# Side-chain changes in a minibinder against a Nocardiopsaceae DUF6879 protein

A surface that mixes charged and nonpolar groups poses a chemical problem: a binder must cover the nonpolar parts without stranding the neighbouring charges away from water or a partner. The site considered here, on a DUF6879 domain-containing protein from Nocardiopsaceae, was such a surface. Its helices and loops placed many aspartates and glutamates, and a few basic residues, among alanines and larger hydrophobic side chains.

Target sequence: MRLGREEWREFFDSYTDYAFRLETLPVYKVAIEDDEYRRFLAGEKRPESELHTDEWLRRVSGYVASGRRLQRVHVITPPLTEYLRYEFEWGYDFNVRVGEEIGIIDTTEAPELSFPAHEDFWLFDDKHVVLMRYEEDGTQIDRLLLEDVDVDEYIARKDAALAMATPYQEYRARLDG

Starting sequence of the 79-residue minibinder: GETPEEKRIRRRLGYKGMQLFAKAEKAGNKKKRKRALKKIDRLMKLVRSPERMANMEEIDELIAEVEQIIAEDEADNNQ

This is the structural model for those sequences.
């Protein structure tokens, strides 16, 4: 079943224990058109005075305050794209402050071992899978709630990704040094 | 805190688990595929656990069991 924007928001907010996201793309085109991305490209630092207006930070804070977990693993092949630099400096750097758990799989750290290709997805409460489908250029196609899914496949994929990932703060610190 | 050596072991076992997962999801026999995926999930949960070093015997056994399931499936598919 395809989820529209409002259906997606309501579905997402209904999870009770934890949500897991696999991210695999070097660019997500919707964010490129954002005023924030343009300011980043102009050399601006994200102003802390504006963080209170960030919808995602507010949502994550609420999830965590209610005892829920929100986990993300991003599979990255250096060199980092401009989008990934933006995502780190304007997104992940702040997302972890409000309790989003972010891991990085850097594909160059074990080049003899490949991470199996897979579409982006969200897994909710080890029960519900939503495919996040994109065109090659990062333009979102849709959000597909899977109705006939082998959830055990996705659970195993999540646990493996989390086992392989480097915590974002550690990975980020290595980039600065 | 995780020591550097413990982190290295966790990451190596994670890579091994992903290799096994990639093979298991291609299994032609649905029953064997489900068995293998369940064992891989158990394996990855042990690898993620702070107690992973205490569980290395079970981890090694799970790896061997998954490898056997995959080998049996490949043999069946070559018949």
């Amino acid at each position: 079943m395809r989820l529209g924007r409002e259906e997606w928001r309501e579905f997402f907010d209904s999870y009770t224990d934890y949500a897991f996201r696999l991210e695999t793309l070097p660019v997500y085109k919707v964010a490129i058109e954002d005023d924030e991305y343009r300011r980043f490209l102009a050399g601006e630092k994200r102003p802390e005075s504006e963080l209170h207006t960030d919808e995602w930070l507010r949502r994550v804070s609420g999830y965590v305050a209610s005892g829920r977990r929100l986990q993300r693993v991003h599979v990255i092949t250096p060199p980092l794209t401009e989008y990934l630099r933006y995502e780190f400096e304007w997104g992940y750097d702040f997302n972890v402050r409000v309790g989003e758990e972010i891991g990085i799989i850097d594909t160059t750290e074990a080049p003899e071992l490949s991470f199996p290709a897979h579409e982006d997805f969200w897994l909710f409460d080890d029960k519900h899978v939503v495919l996040m489908r994109y065109e090659e250029d990062g333009t979102q196609i849709d959000r597909l709630l899977l109705e006939d899914v082998d959830v055990d496949e996705y659970i195993a994929r999540k646990d493996a990704a989390l086992a392989m990932a480097t915590p974002y703060q550690e990975y980020r610190a290595r980039l600065d040094g | 805190g995780e020591t550097p050596e413990e982190k290295r072991i966790r990451r190596r076992l994670g890579y091994k688990g992903m290799q096994l997962f990639a093979k298991a999801e291609k299994a032609g026999n649905k029953k064997k595929r489900k068995r293998a995926l369940k064992k891989i999930d158990r394996l990855m949960k042990l690898v993620r656990s702070p107690e992973r070093m205490a569980n290395m015997e079970e981890i090694d056994e799970l790896i061997a069991e998954v490898e056997q399931i995959i080998a049996e499936d490949e043999a069946d598919n070559n018949q």

The structures and binding effects described, however plausible, were computed rather than measured. Each variant was made from the best design so far and compared with it.

## 1. A22N + L37F

Incorporating A22N + L37F was predicted to boost affinity greatly. The starting design could not be placed reliably on the target, whereas this variant took up a defined position. In binder helix 1, Asn22 formed a hydrogen bond to the backbone of target Ser114, which an alanine side chain cannot do. In helix 2, Phe37 lay against target Asp152, Glu153 and Ala156. An anchor on each helix may have fixed the binder's orientation, although neither change was tested alone. Both were carried forward.

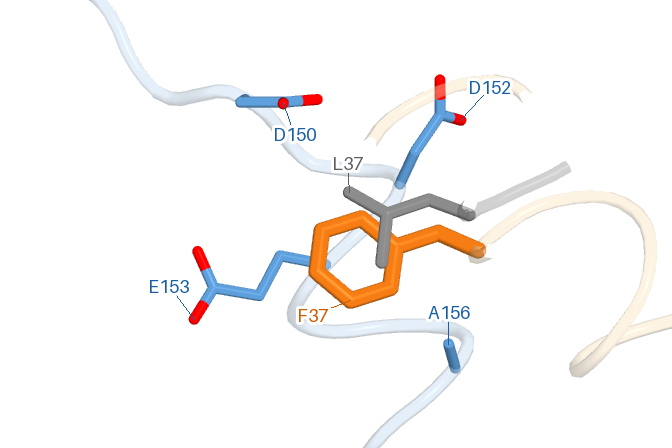
L37F near target Asp150, Asp152, Glu153 and Ala156, with the old side chain in gray, the new one in orange and target residues in blue. Only one of the repeated predictions is pictured each time, with dashes for its possible hydrogen bonds; the discussion ignores those that don't recur across predictions.

## 2. F21W + I40L

Against the best design so far, the F21W + I40L variant lost heavily on predicted affinity. Binder Phe21, in helix 1, had rested on target Glu153, Ala156 and Arg157, and Ile40, in helix 2, had met the same alanine. After the changes, no dependable binding mode emerged. The larger indole or the differently branched leucine may have fitted poorly where the helices converged on target Ala156. Neither change was kept.

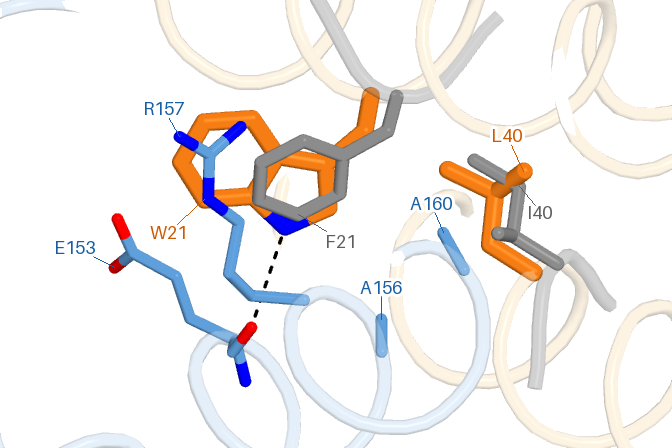
F21W + I40L beside target Glu153, Ala156, Arg157 and Ala160.

## 3. M44N

Predicted binding of the target improved after M44N. Asn44, in binder helix 2, touched target Asp159, Ala160 and Ala163, just as methionine had, so its own partners did not explain the gain. Nearby, binder Lys38 gained a salt bridge with target Asp152, binder Asp41 reached target Ala156, and binder Phe21 exchanged target Glu153 for Ala160. The shorter side chain may have let helix 2 settle more closely against this alanine-rich surface. M44N was retained.

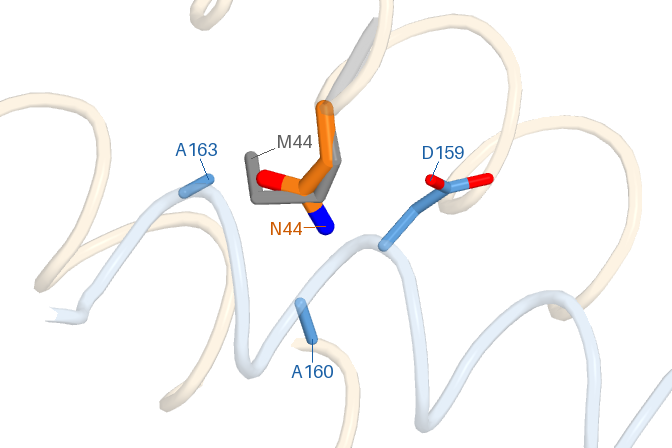
M44N opposite target Asp159, Ala160 and Ala163.

## 4. R11K + Y15K + E25R

Incorporating R11K + Y15K + E25R, all in binder helix 1, was predicted to raise affinity. Lys11 kept the arginine's salt bridge with target Glu170, but lost its links to target Glu109 and Thr166. Tyr15 had covered target Ala110, Leu113 and Met164 and hydrogen-bonded to Glu112; its replacement kept the Ala110 contact and bonded to the backbone of target Glu109.

Binder Glu25 had paired with target Arg157 while lying near the like-charged Glu153. Arg25 reversed this arrangement, forming salt bridges with target Glu119 and Glu153 at the price of sitting near Arg157. The added positive charge plausibly suited the acidic site, but no single change could be credited. All three were carried forward.

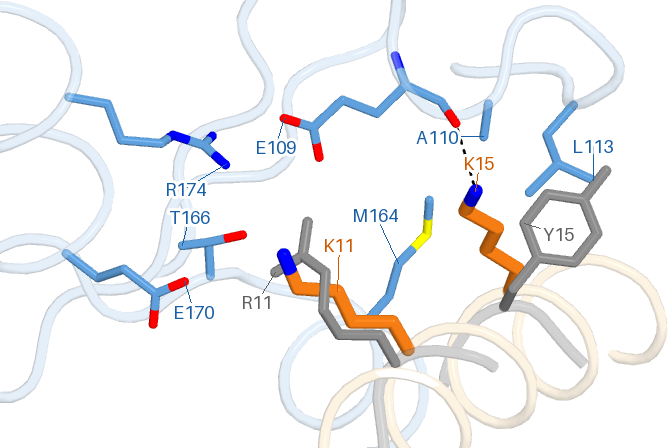
R11K + Y15K among target Glu109, Ala110, Leu113, Met164, Thr166, Glu170 and Arg174.

## 5. K15S + F37W

Against the best design so far, the K15S + F37W variant lost on computed affinity. Binder Ser15 only grazed the target and lacked the lysine's hydrogen bond to the backbone of target Glu109. Binder Trp37 preserved the phenylalanine's contacts and added a hydrogen bond to target Asp150. Serine's short reach was a likely cost, although a penalty from the bulkier ring could not be excluded. The variant was set aside.

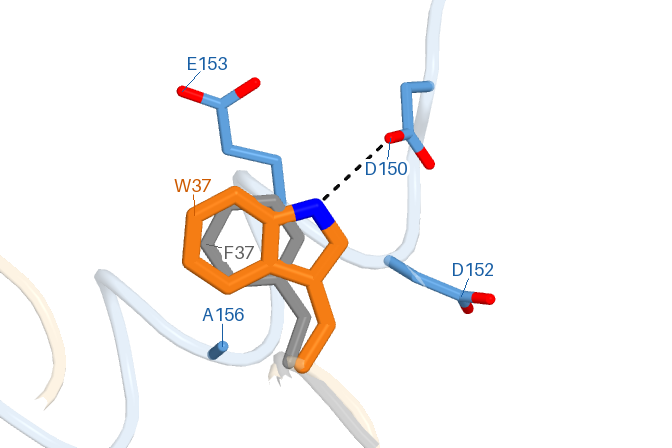
F37W alongside target Asp150, Asp152, Glu153 and Ala156.

## 6. F21H

Modelled binding deteriorated after F21H. Binder His21 still lay against target Ala156 and Arg157, and it formed hydrogen bonds to Arg157 and the Glu153 backbone. However, binder Lys34 lost its salt bridge with target Asp152, and binder Phe37 drew away from target Ala156. Burying a polar imidazole means stripping water from it, and the new bonds may not have repaid that cost and the looser packing. Phe21 stayed.

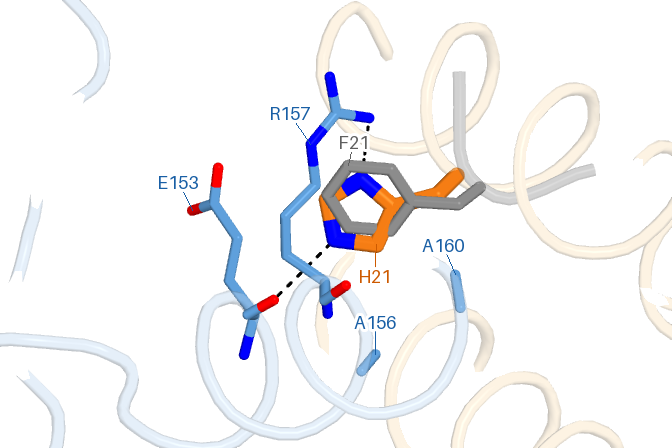
F21H facing target Glu153, Ala156, Arg157 and Ala160.

## 7. F21H + R48L

Incorporating F21H + R48L was predicted to leave affinity about the same. Binder His21 behaved much as before. In helix 2, Arg48 had formed a salt bridge with target Asp159 and touched Leu162 and Ala163, but had also approached the positive charge of target Arg69. Leu48 fitted against target Asp159, Leu162 and Ala163 without that repulsion. Since F21H alone had been unfavorable, R48L appeared to make up the deficit despite giving up a salt bridge. The best design so far remained unchanged.

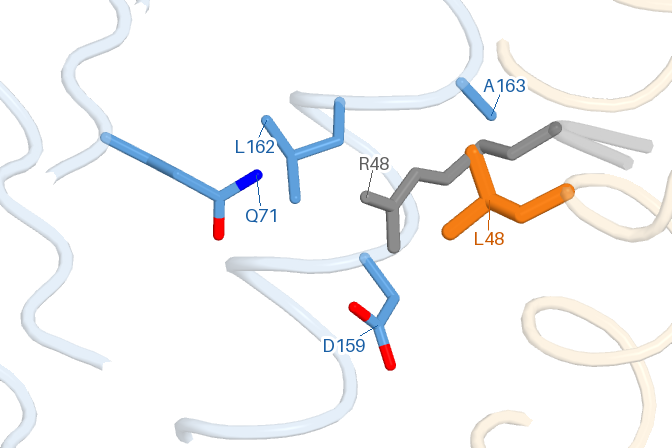
R48L near target Gln71, Asp159, Leu162 and Ala163.

## 8. Q19L + F21H + A27M

Against the best design so far, the Q19L + F21H + A27M variant fell far behind on predicted affinity. In binder helix 1, Leu19 touched target Leu113 as glutamine had, while loop position 27 made no lasting contact before or after. Binder His21 sat on target Ala156, Arg157 and Ala160, now without hydrogen bonds. Binder Met18 also lost target Ala161, and binder Phe37 lost target Asp152. An unpartnered polar ring may have contributed, but the contacts did not fully explain so large a drop. The changes were discarded.

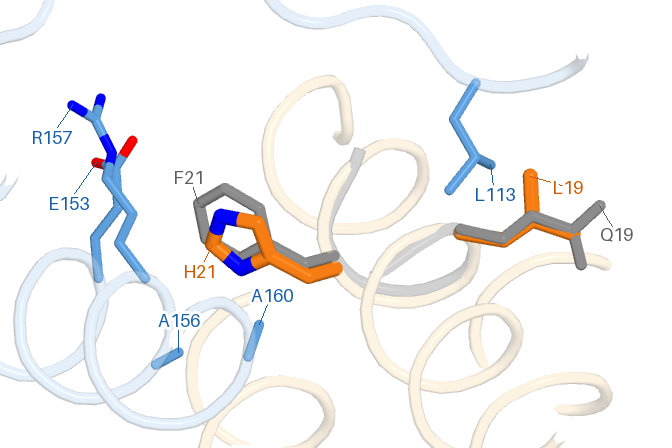
Q19L + F21H with target Leu113, Glu153, Ala156, Arg157 and Ala160.

## 9. K34Q + K38P + K45F

Computed binding deteriorated sharply after K34Q + K38P + K45F. These lysines lined binder helix 2 opposite acidic residues: Lys34 formed salt bridges with target Asp150 and Asp152, while Lys38 and Lys45 leaned on target Asp152 and Asp159, respectively. None of the replacements held a consistent contact. Removing positive charge probably weakened the attraction, and proline, which lacks a backbone amide hydrogen, may also have distorted the helix. The lysines were retained.

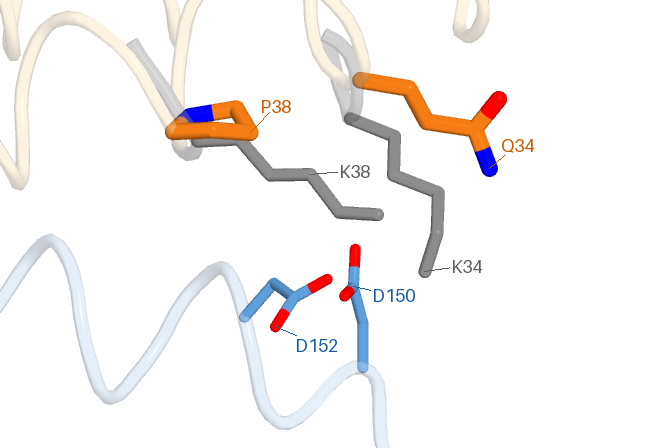
K34Q + K38P opposite target Asp150 and Asp152.

## 10. F21Y + N22A + F37L

Incorporating F21Y + N22A + F37L was predicted to reduce affinity. Back at their starting identities, binder Ala22 lost the hydrogen bond to target Ser114, and binder Leu37 only brushed target Glu153 and Ala156. The tyrosine at position 21 met target Ala156, Arg157 and Ala160, but no longer Glu153. The result was consistent with an anchoring role for Asn22 and Phe37, although the tyrosine's share was unresolved. Nothing was carried forward.

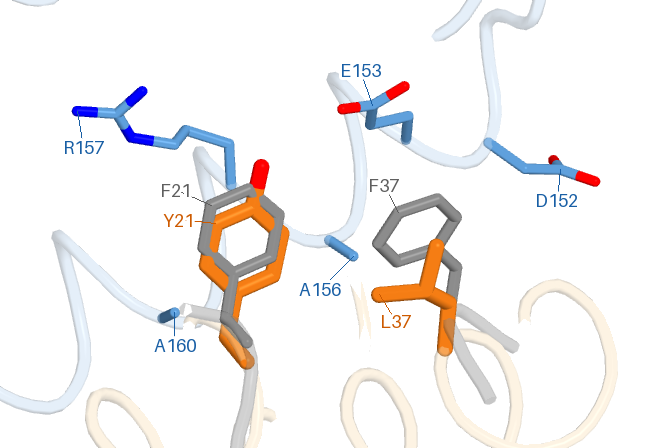
F21Y + F37L beside target Asp152, Glu153, Ala156, Arg157 and Ala160.

## 11. G14F + K15M + D41G

Against the best design so far, the G14F + K15M + D41G variant lost by a wide margin on modelled affinity, and its placement became uncertain. Gly14, in binder helix 1, had skimmed target Ala163 and Met164, perhaps leaving little room for a ring. Methionine could not reproduce the hydrogen bond from binder Lys15 to target Glu109. D41G removed a negative charge near target Asp159, but put a flexible glycine into binder helix 2. Any of these could have contributed, and none was kept.

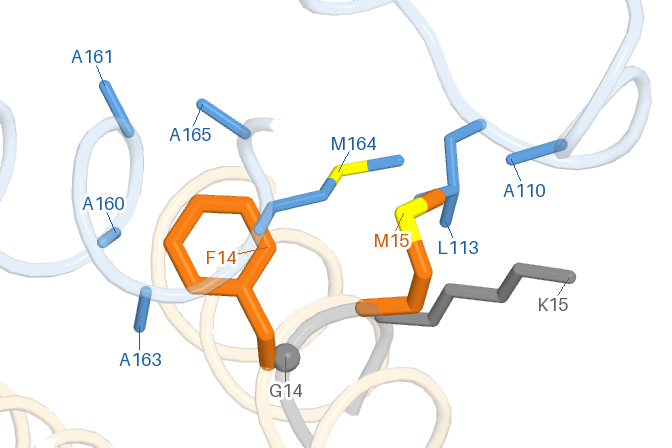
G14F + K15M laid onto the earlier design's pose, near target Ala110, Leu113, Ala160, Ala163 and Met164.

## 12. F21Y

Predicted binding deteriorated greatly after F21Y. Adding only a hydroxyl to the ring that had rested on target Glu153, Ala156 and Arg157 left the binder without a reliable position. The hydroxyl may have been hard to accommodate between the proteins. Yet Tyr21 had stayed at the interface in variant 10, alongside the smaller binder residues Ala22 and Leu37, so its cost apparently depended on its neighbours. Phe21 was again retained.

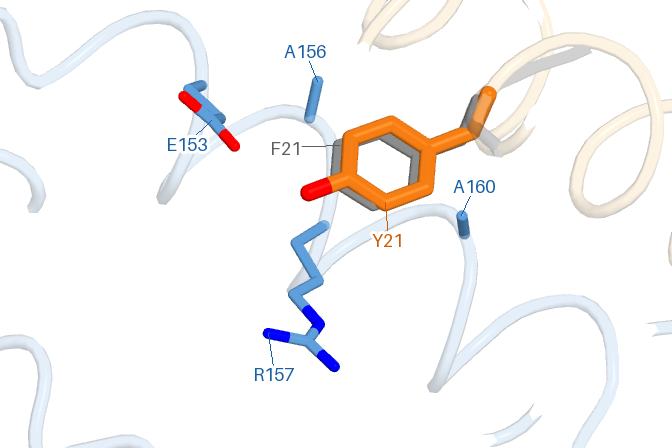
F21Y superimposed on the earlier design's pose, with target Glu153, Ala156, Arg157 and Ala160.

## 13. K11R + G14F + I40V

Incorporating K11R + G14F + I40V was predicted to reduce affinity severely, and no well-defined complex was obtained. Arginine at binder position 11 had earlier paired with target Glu170, as lysine did, and I40V merely trimmed a side chain in faint contact with target Ala156. Suspicion therefore fell on G14F, shared with variant 11, which may have crowded target Ala163 and Met164. That change was not isolated, however. The variant was dropped.

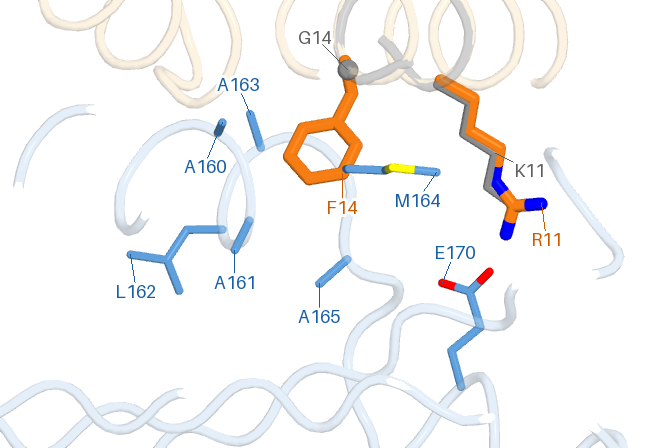
K11R + G14F overlaid on the earlier design's pose, beside target Ala160 to Ala165 and Glu170.

## 14. A27M + D41V + R48L

Against the best design so far, the A27M + D41V + R48L variant won on predicted affinity. Binder Asp41 had pressed against the like-charged target Asp159, whereas Val41 nestled against target Asp152, Ile155 and Ala156. Binder Leu48 again covered target Asp159, Leu162 and Ala163, and Met27, in the loop, found no stable partner. Elsewhere, binder Arg10 gained a hydrogen bond to the backbone of target Ala163, while binder Arg25 and Lys34 lost their respective salt bridges with target Glu153 and Asp150.

Exchanging repelled charges for nonpolar packing probably outweighed those losses. Variant 7 supported this reading for R48L, but the share of D41V was unknown. All three changes were carried forward.

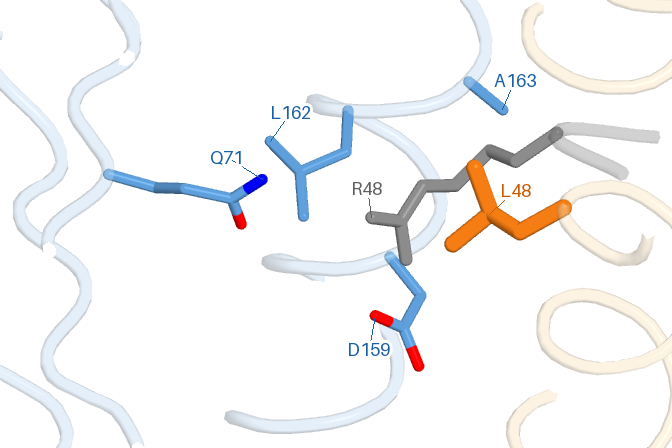
R48L alongside target Gln71, Asp159, Leu162 and Ala163.

## 15. R10I + G14K + K15H

Modelled binding became far weaker after R10I + G14K + K15H, all in binder helix 1. Ile10 lost the arginine's hold on the backbone of target Ala163. His15 still touched target Leu113 and Met164, but no longer bonded to the Glu109 backbone. Lys14 met target Ala163, while binder Lys7 lost its salt bridge with target Glu170 and binder Lys11 parted from target Met164 and Thr166. The pattern suggested that this end of the helix had loosened, through lost hydrogen bonds, added bulk at position 14, or both. The changes were not adopted.

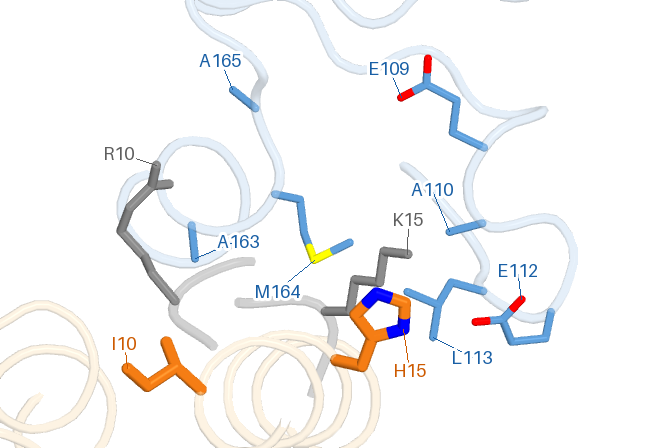
R10I + K15H among target Glu109, Ala110, Glu112, Leu113 and Ala163 to Ala165.

## 16. G17E + F37R + L48F

Incorporating G17E + F37R + L48F was predicted to cut affinity steeply, leaving no trustworthy bound arrangement. Gly17, in binder helix 1, had lain just within reach of target Ala160, where glutamate would add both bulk and charge. F37R removed the ring lying on target Asp152 and Glu153, and L48F enlarged a side chain fitted to target Asp159, Leu162 and Ala163. The causes could not be separated, but offering an arginine to acidic neighbours did not rescue the combination. It was discarded.

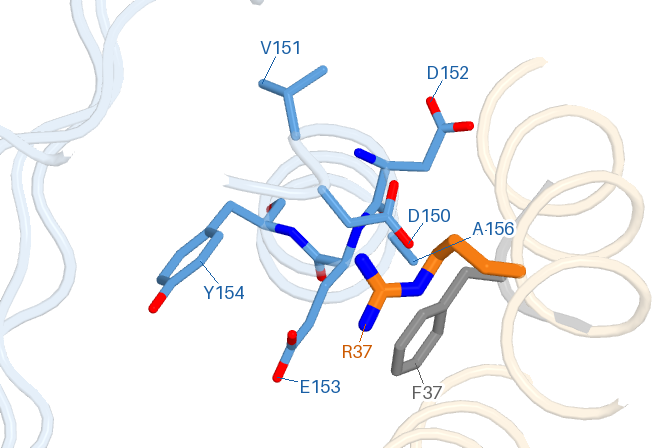
F37R laid onto the earlier design's pose, near target Asp150 to Tyr154 and Ala156.

## The final design

Variant 14 was the best overall, with a confidently modelled interface and far better predicted binding than the start. It carried R11K + Y15K + A22N + E25R + A27M + L37F + D41V + M44N + R48L.

Final sequence: GETPEEKRIRKRLGKKGMQLFNKARKMGNKKKRKRAFKKIVRLNKLVLSPERMANMEEIDELIAEVEQIIAEDEADNNQ

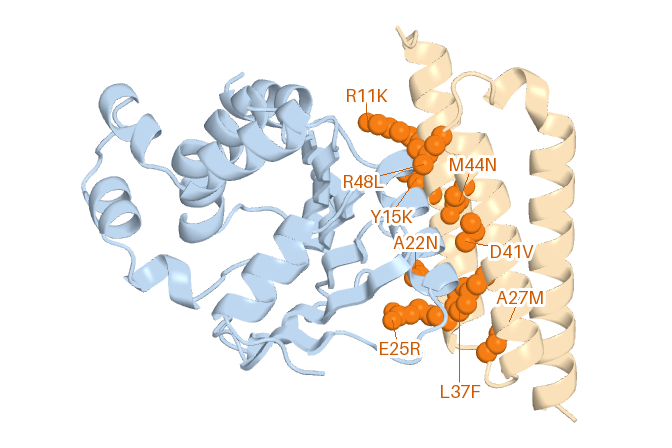
The whole final complex, with the target in pale blue, the binder in pale orange and side chains that differ from the start as orange spheres.

## What the predictions favored

The predictions favored two binder helices fitted closely over the target helix running from Asp152 to Met164. Phenylalanines at binder positions 21 and 37 covered the region around target Glu153, and aliphatic side chains at 18, 40, 41 and 48 met the alanine-rich face and its edges. Asparagine was preferred to methionine at 44. Hydrogen bonds to the target backbone came from binder Arg10, Lys15, Asn22 and Asn44, which reached target Ala163, Glu109, Ser114 and Ala156, respectively. Basic residues suited the acidic rim, where binder Lys7 paired with target Glu170, binder Arg25 with target Glu119, and binder Lys45 with target Asp126 and Asp159.

The clearest changes to avoid were histidine and tyrosine at binder position 21, each unfavorable alone. Evidence from combined changes also argued against larger rings at 21, 37 or 48, bulky replacements for Gly14 or Gly17, loss of Lys15 or the helix 2 lysines at the interface, and proline or glycine within that helix. At binder positions 41 and 48, the predictions favored modest nonpolar side chains over charges placed near like charges on the target.